Designing an antibody against bacterial tail protein X

Target: MIIIASDNDRLDYLVYKHLKSLDNFSLVLELNPHLITKTHLDAGDKVYLPDIAPNIKQESKSKTLW

Starting Fv (heavy chain H: and light chain L:, each numbered sequentially): VH: QVQLQESGPGLVKPSETLSLTCTVSGGSILGITDFWGWIRQPPGKGLEWIGSIAYFGYTNYNPSLKSRVTISVDTSKNQFSLKMNSMTAADTAVYYCARRKYEVVEGGGPKAVSIFDYWGQGTLVTVSS VL: QSALTQPPSVSGAPGQRVAISCTGSSANIGLGSGVHWYQQLPRTAPKLLIYGNSYRPSGVPDRFSGSQSGTSASLVITGLQPEDEADYFCQSRDRSLGADVFGTGTKVTVL

The two are predicted to dock like this:
Amino acid sequence: MIIIASDNDRLDYLVYKHLKSLDNFSLVLELNPHLITKTHLDAGDKVYLPDIAPNIKQESKSKTLW
Amino acid sequence: QVQLQESGPGLVKPSETLSLTCTVSGGSILGITDFWGWIRQPPGKGLEWIGSIAYFGYTNYNPSLKSRVTISVDTSKNQFSLKMNSMTAADTAVYYCARRKYEVVEGGGPKAVSIFDYWGQGTLVTVSS
Amino acid sequence: QSALTQPPSVSGAPGQRVAISCTGSSANIGLGSGVHWYQQLPRTAPKLLIYGNSYRPSGVPDRFSGSQSGTSASLVITGLQPEDEADYFCQSRDRSLGADVFGTGTKVTVL
Repeated sequence: MIIIASDNDRLDYLVYKHLKSLDNFSLVLELNPHLITKTHLDAGDKVYLPDIAPNIKQESKSKTLW
Repeated sequence: QVQLQESGPGLVKPSETLSLTCTVSGGSILGITDFWGWIRQPPGKGLEWIGSIAYFGYTNYNPSLKSRVTISVDTSKNQFSLKMNSMTAADTAVYYCARRKYEVVEGGGPKAVSIFDYWGQGTLVTVSS
Repeated sequence: QSALTQPPSVSGAPGQRVAISCTGSSANIGLGSGVHWYQQLPRTAPKLLIYGNSYRPSGVPDRFSGSQSGTSASLVITGLQPEDEADYFCQSRDRSLGADVFGTGTKVTVL
């Protein structure tokens, strides 16, 4: 999932708004090396978010195997 | 330059709770890409990661220690802390605080990796009756 | 928590080459999480030596080099010096555990 930032957006707020948790914040940092040095984002910045809940939770509940 | 310093008692009785504080100077604890970690090293042995905390309170714990560890942050004092319950002789170790930082690397495209780039000097905690 | 496996010790004469292996799994090194290396001199805190498999922080001599392949990594010291006598630890993130994992440690002895 790709989010387009507005000027002065905070990455931690966007992650919480869209993912409803900060549990995957480390993964978001890995997916967005271009944002690592920005405390506040610039308008038009692309933010790549994972589309799927953490593999451990989903594997243990929905499929039972990974 | 960021500096970290552990403080707390060097002696803990069996079954009691260890409480350590790390004071961060020369930089802010508020970095969104920084996680503040605790690592220990039993005498003559290797390093064991205990856990980390982000400035906004998100914690990540070593699964083998999770049931008895609490890490907290006090952003107003630029400090973070470790509590470890039910201490035993096996918990005797040098305890380090460290900064876990995301860093950009290149080598087929930009990527982010996390490293422990600043360490405190360590404090020996002995568990003895 | 699993540890990354390292040989307990390696040794070499001054000027020689030594290599330290670090073996992990598909959940850590094998996912491309990056392998980091720390040097620990006696009675001191660990110091970052190599990060992201092969990058040297400022001030680390170029006789230290790192690489990663598959589920393993390697630290190589060429032109071994007496001051290189230390313990060396690899480290990676394990994504299945959500944990940082360190290697078992390798003592380098300079003969």

Every structure and outcome here is computed from a model of the interface, and none is measured.

Problem: The first candidate is H:L30S+L:S33L, in CDR-H1 and CDR-L1. Neither original residue keeps in contact with the target. Would the pair be predicted to help or hurt the interaction?

Solution: Hurt. The model cannot place this candidate reliably, and the starting design stays. With no direct contact to lose, the cause is unclear.

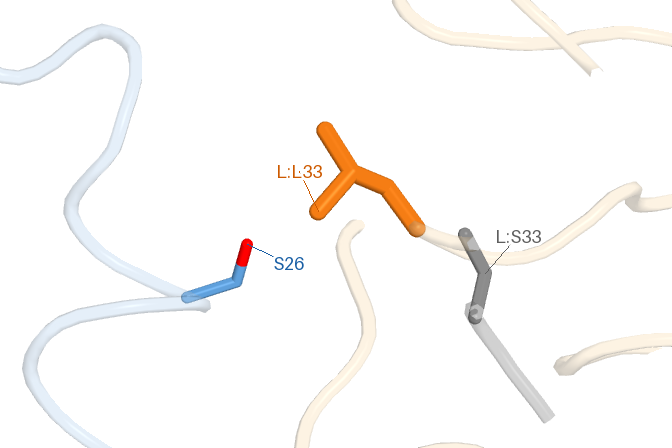
L:S33L near target S26, with the old side chain gray, the new one orange and target residues blue. The close-ups each come from a single predicted structure, whose polar contacts are dashed; some don't hold up in repeat predictions, and the text doesn't count them.

Problem: H:Y58 in CDR-H2 rests against target L22 and D23 and hydrogen-bonds to the D23 backbone. H:A112 in CDR-H3 grazes target L29, E30, P33 and I36. Is any binding penalty expected from H:Y58N+H:A112K?

Solution: None, and no bonus either, so neither is kept. The antibody docks differently: H:N58 bonds to the backbone of target L31 and meets Y48, while H:K112 bonds to the D23 backbone and touches S26. The new contacts may simply offset the old.

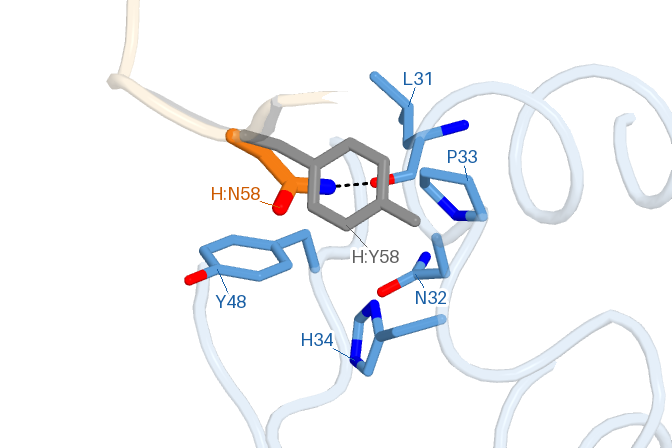
H:Y58N near target L31 and Y48, with the old binder laid onto the new pose.

Problem: H:F35 in CDR-H1 lies against target L29. Could you tell me whether H:F35I improves the predicted affinity?

Solution: No, predicted affinity drops, and the phenylalanine stays. No dependable pose emerges. Isoleucine is also hydrophobic, but being shorter and branched, it probably cannot fill the space of a flat ring.

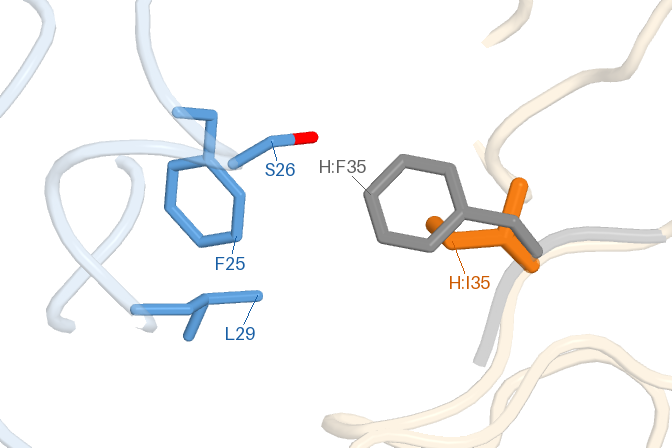
H:F35I laid onto the earlier pose, near target F25, S26 and L29.

Problem: H:I32 in CDR-H1 brushes target F25, L29, K38 and T39. H:Y102 in CDR-H3 hydrogen-bonds to target S26 and lies across S26, L29, E30 and I36. Does H:I32L+H:Y102H weaken the modelled interaction?

Solution: Yes. The placement becomes uncertain and the pair is dropped. Histidine may cover this helical surface less well than tyrosine, though this candidate cannot separate the two substitutions.

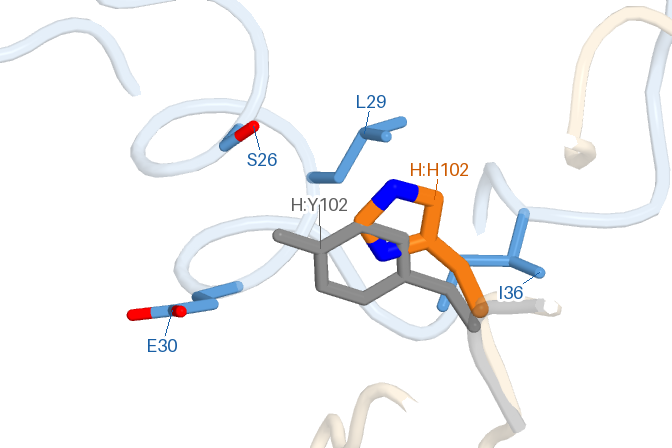
H:Y102H laid onto the earlier pose, near target S26, L29, E30 and I36.

Problem: H:N60 in CDR-H2 has no lasting target contact. What is the predicted binding consequence of H:N60E?

Solution: Improvement. H:E60 hydrogen-bonds to target S26, plausibly because glutamate reaches farther and its carboxylate readily accepts a bond from a hydroxyl. The pose shifts, bringing H:Y58 against target F25 and H:A112 against P33 and I36. This becomes the best design so far.

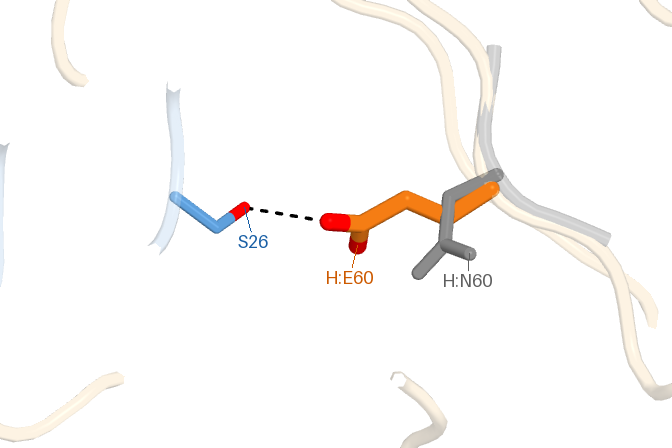
H:N60E near target S26, with the old binder laid onto the new pose.

Problem: In this design's CDR-H3, H:R100 hydrogen-bonds to target S26, while H:Y102 covers L29, E30 and I36 and bonds to E30. Should H:R100S+H:Y102P improve or worsen predicted binding?

Solution: It worsens it greatly, leaving no trustworthy pose, and is discarded. Serine probably cannot reach as arginine does, while proline removes the aromatic ring and constrains the loop. Either could be responsible.

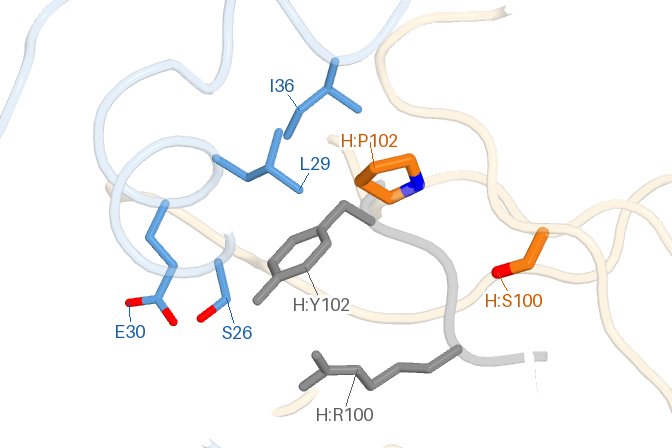
H:R100S+H:Y102P near target S26, L29, E30 and I36.

Problem: H:E60 bonds to target S26, and H:Y102 spans L29, E30 and I36. Would H:E60H+H:Y102A help or hurt in the model?

Solution: Hurt, badly. The docking is unresolved and both original residues stay. Alanine offers little surface and no hydroxyl, and histidine may not reproduce the glutamate's bond, but their shares of the loss are unknown.

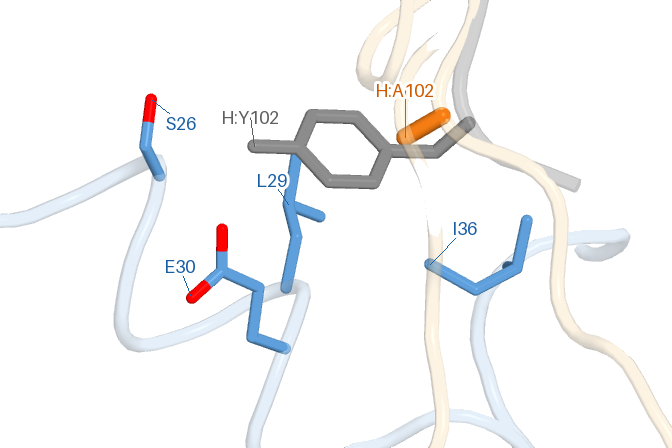
H:Y102A laid onto the earlier pose, near target S26, L29, E30 and I36.

Problem: H:F56 in CDR-H2 nestles against target D12, L22 and F25. Does H:F56K carry a predicted binding penalty?

Solution: Yes, a large one, so it is rejected. The model finds no convincing placement. Although lysine could in principle pair with D12, the hydrophobic L22 and F25 seem to need a nonpolar partner more.

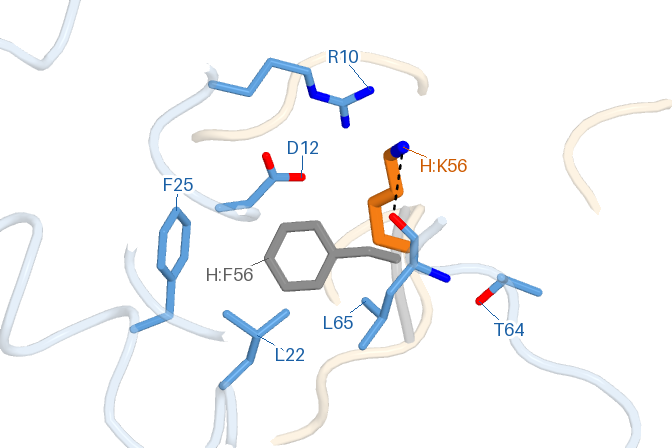
H:F56K near target D12, L22 and F25.

Problem: H:Y55 in CDR-H2 hydrogen-bonds to target R10 and D12, and H:Y102 still covers L29, E30 and I36. Would you say H:Y55R+H:Y102D improves the expected affinity?

Solution: No, expected affinity drops sharply, the pose is in doubt, and neither is kept. In the earlier pose, arginine would sit near the positive R10 and aspartate near the negative E30. Repulsion or the loss of either ring could explain it.

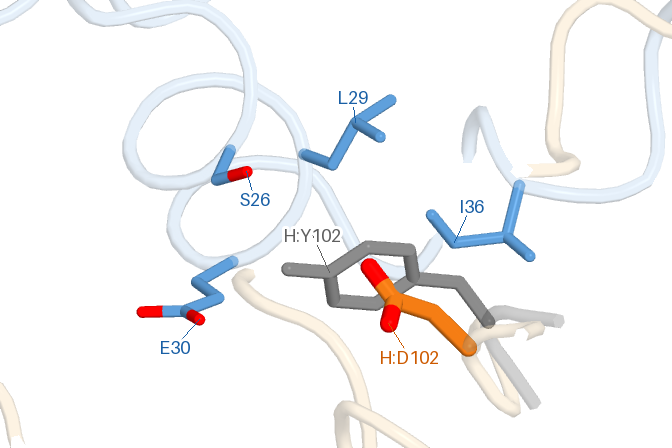
H:Y102D laid onto the earlier pose, near target S26, L29, E30 and I36.

Problem: H:I32 now leans on target L11. Does H:I32L alone weaken the predicted interaction?

Solution: No, it is essentially unaffected, and isoleucine stays. H:L32 meets target D12 and F25 instead, so either hydrophobic shape seems acceptable. This points to H:Y102H as the likelier problem in the earlier pair, although that design lacked H:N60E.

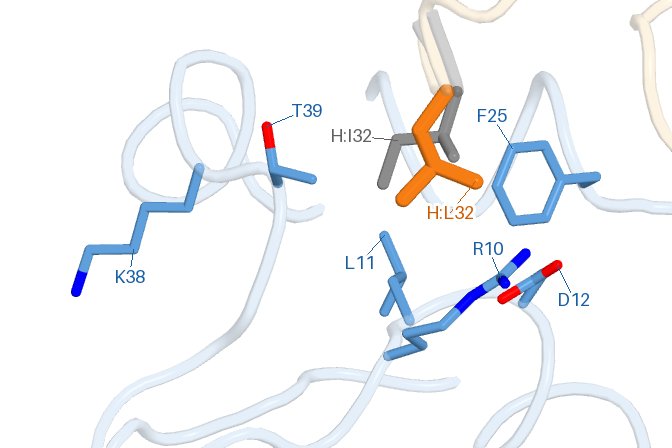
H:I32L near target L11, D12 and F25, with the old binder laid onto the new pose.

Problem: H:F35 touches target L29, which H:Y102 also covers along with E30 and I36. What verdict describes the computed effect of H:F35G+H:Y102D on binding?

Solution: Decline. It is steep, no reliable pose remains, and the pair is dropped. Removing both rings presumably leaves L29 uncovered, and aspartate may again repel E30.

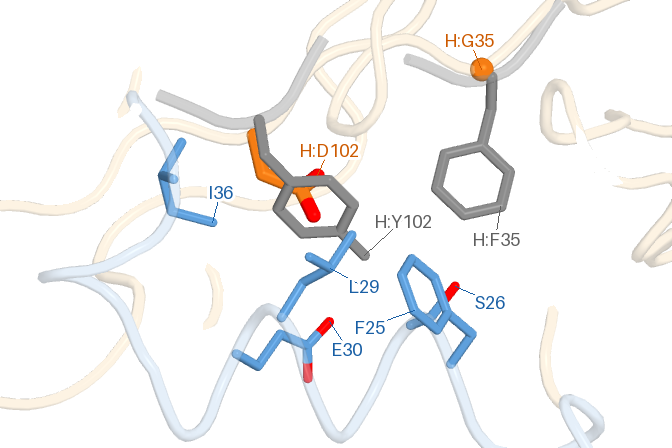
H:F35G+H:Y102D laid onto the earlier pose, near target S26, L29 and E30.

Problem: L:S33 in CDR-L1 and L:G98 in CDR-L3 have no consistent target contacts. Can you tell whether L:S33L+L:G98L improves or worsens predicted binding?

Solution: It improves it, and both join the best design so far. L:L98 just reaches target N24 and S26, while L:L33 still has no regular partner. Elsewhere, L:R93 gains a hydrogen bond to S26, H:F35 settles against S26, and H:Y58 gains N24 while losing L22 and its D23 backbone bond. The benefit may come from this resettling. L:S33L also appeared in the first candidate, so its effect may depend on the surrounding sequence.

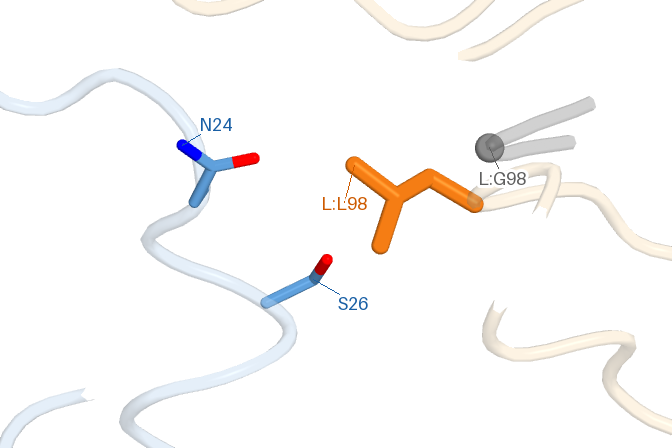
L:G98L near target N24 and S26.

Problem: H:L30 has no stable target contact, whereas H:Y55 bonds to target R10 and D12 and touches T64. Is H:L30P+H:Y55T expected to help or hurt?

Solution: Hurt, so neither is kept. Neither new residue engages the target. H:Y58 returns to its earlier contacts and H:T33 bonds to the backbone of target I36, but H:I32 loses D12 and H:F35 loses S26. Threonine is probably too short to replace the tyrosine, though proline could also disturb CDR-H1.

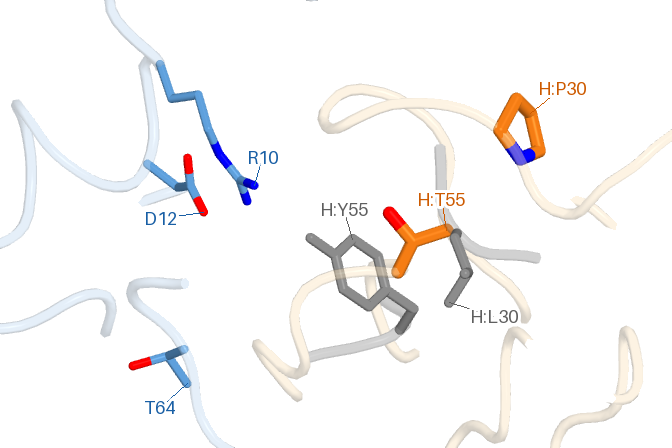
H:L30P+H:Y55T, with target R10, D12 and T64.

Problem: Like H:L30, L:L31 in CDR-L1 makes no sustained target contact. Is there any modelled binding penalty from H:L30S+L:L31G?

Solution: None; the model gives a bonus, and both are carried forward. H:S30 only skims target R10 and L:G31 stays clear, so contacts do little to explain it. H:L30S, also part of the first candidate, is evidently acceptable in this setting.

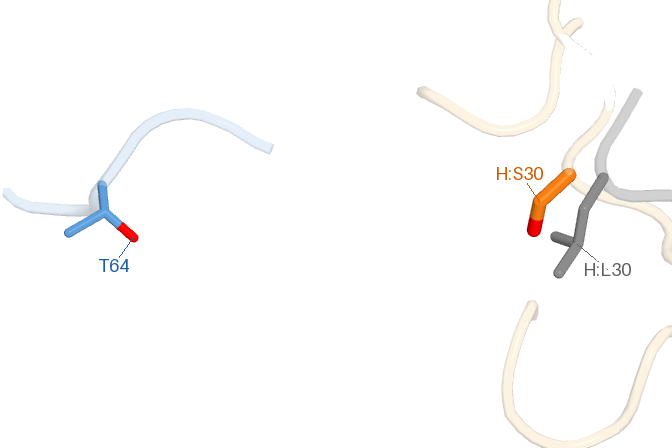
H:L30S near target T64.

Problem: L:G31 remains clear of the target, while L:L98 now rests on target L27. Could you say whether L:G31L+L:L98A improves predicted affinity?

Solution: No, predicted affinity drops, and both are discarded. Neither new residue holds a contact, and L:R93 loses its bond to target S26, although H:Y58 gains L22 and F25. Alanine is probably too small to reach L27, but restoring leucine at L:31 may contribute too.

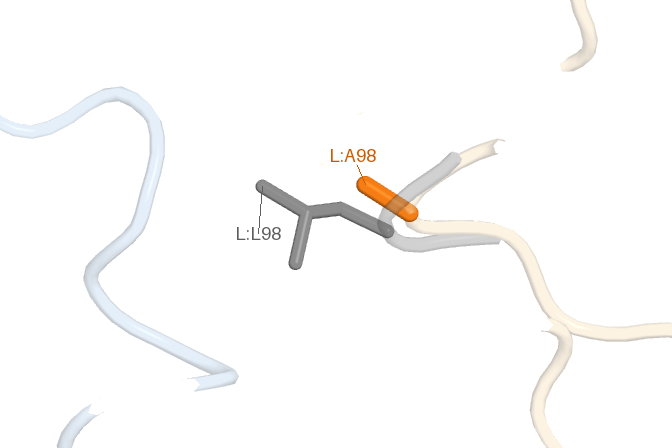
L:L98A, with the old binder laid onto the new pose and no target residue close enough to draw.

Problem: In CDR-H3, H:E103 lightly touches target I36 and H:G107 has no regular partner. Does H:E103T+H:G107D weaken the computed interaction?

Solution: No, the computed interaction tightens, making this the best design so far. H:T103 still only grazes I36 and H:D107 forms no lasting contact. Moving a negative charge along the loop or limiting its flexibility might help, but the contacts offer no explanation.

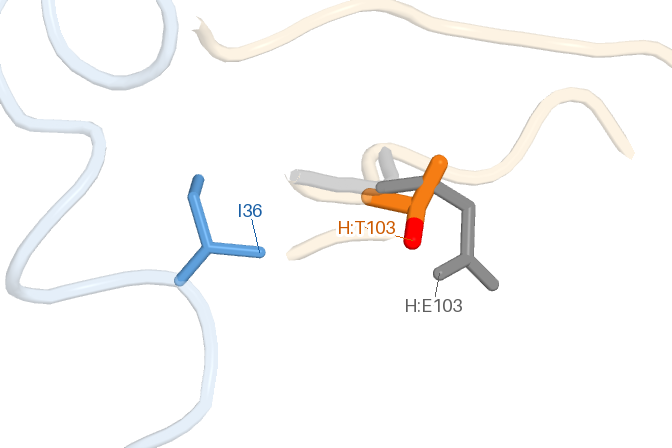
H:E103T near target I36, with the old binder laid onto the new pose.

Problem: In CDR-L3, L:R93 and L:R95 both form salt bridges with target E30. L:R93 also bonds to S26, and L:R95 lies against L27. What does L:R93D+L:R95L do to predicted binding?

Solution: Decline, and a large one, so the arginines stay. L:D93 puts a negative charge beside E30, and L:L95 loses touch with the target. The pose shifts: H:F35 regains target L29, but H:Y58 loses N24, H:Y102 loses S26 and H:A112 loses E30. Trading attraction for repulsion at E30 is the likely cause.

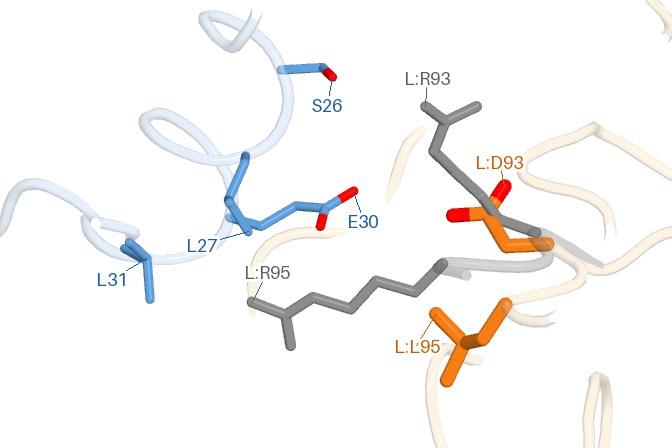
L:R93D+L:R95L near target S26, L27 and E30.

The best design overall carries H:L30S+H:N60E+H:E103T+H:G107D+L:L31G+L:S33L+L:G98L. It is predicted to bind far better than the start, with a confidently modelled interface.

Final design: VH: QVQLQESGPGLVKPSETLSLTCTVSGGSISGITDFWGWIRQPPGKGLEWIGSIAYFGYTEYNPSLKSRVTISVDTSKNQFSLKMNSMTAADTAVYYCARRKYTVVEDGGPKAVSIFDYWGQGTLVTVSS VL: QSALTQPPSVSGAPGQRVAISCTGSSANIGGGLGVHWYQQLPRTAPKLLIYGNSYRPSGVPDRFSGSQSGTSASLVITGLQPEDEADYFCQSRDRSLLADVFGTGTKVTVL

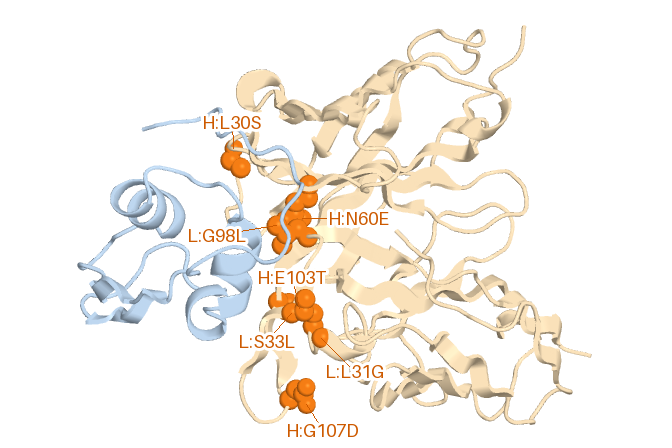
The final complex, with the target pale blue, the binder pale orange and side chains that differ from the start as orange spheres.

The predictions favor a binder centered on the target's helical surface from F25 to I36. Target S26 suits hydrogen-bond partners, here H:E60 and L:R93, with H:F35 alongside. Target E30 suits positive side chains at L:93 and L:95, a hydrogen bond from H:Y102 and contact from L:L33. Hydrophobic patches suit nonpolar cover: H:F56 on target L22 and F25, H:Y102 on L29 and I36, L:L98 on L27, and the smaller H:T33, H:V104, H:P110 and H:A112 around P33 and I36. Toward the edge, H:Y55 bonds to target R10 and D12, and H:Y58 rests on D23 and N24.

The predictions argue against isoleucine at H:35, lysine at H:56 and acidic side chains facing target E30. They also favor keeping the tyrosines at H:55 and H:102, since every candidate replacing either fares worse, though always with a second substitution present. Gains come from positions with little or no prior contact, which suggests preserving the aromatic and charged core while varying its surroundings.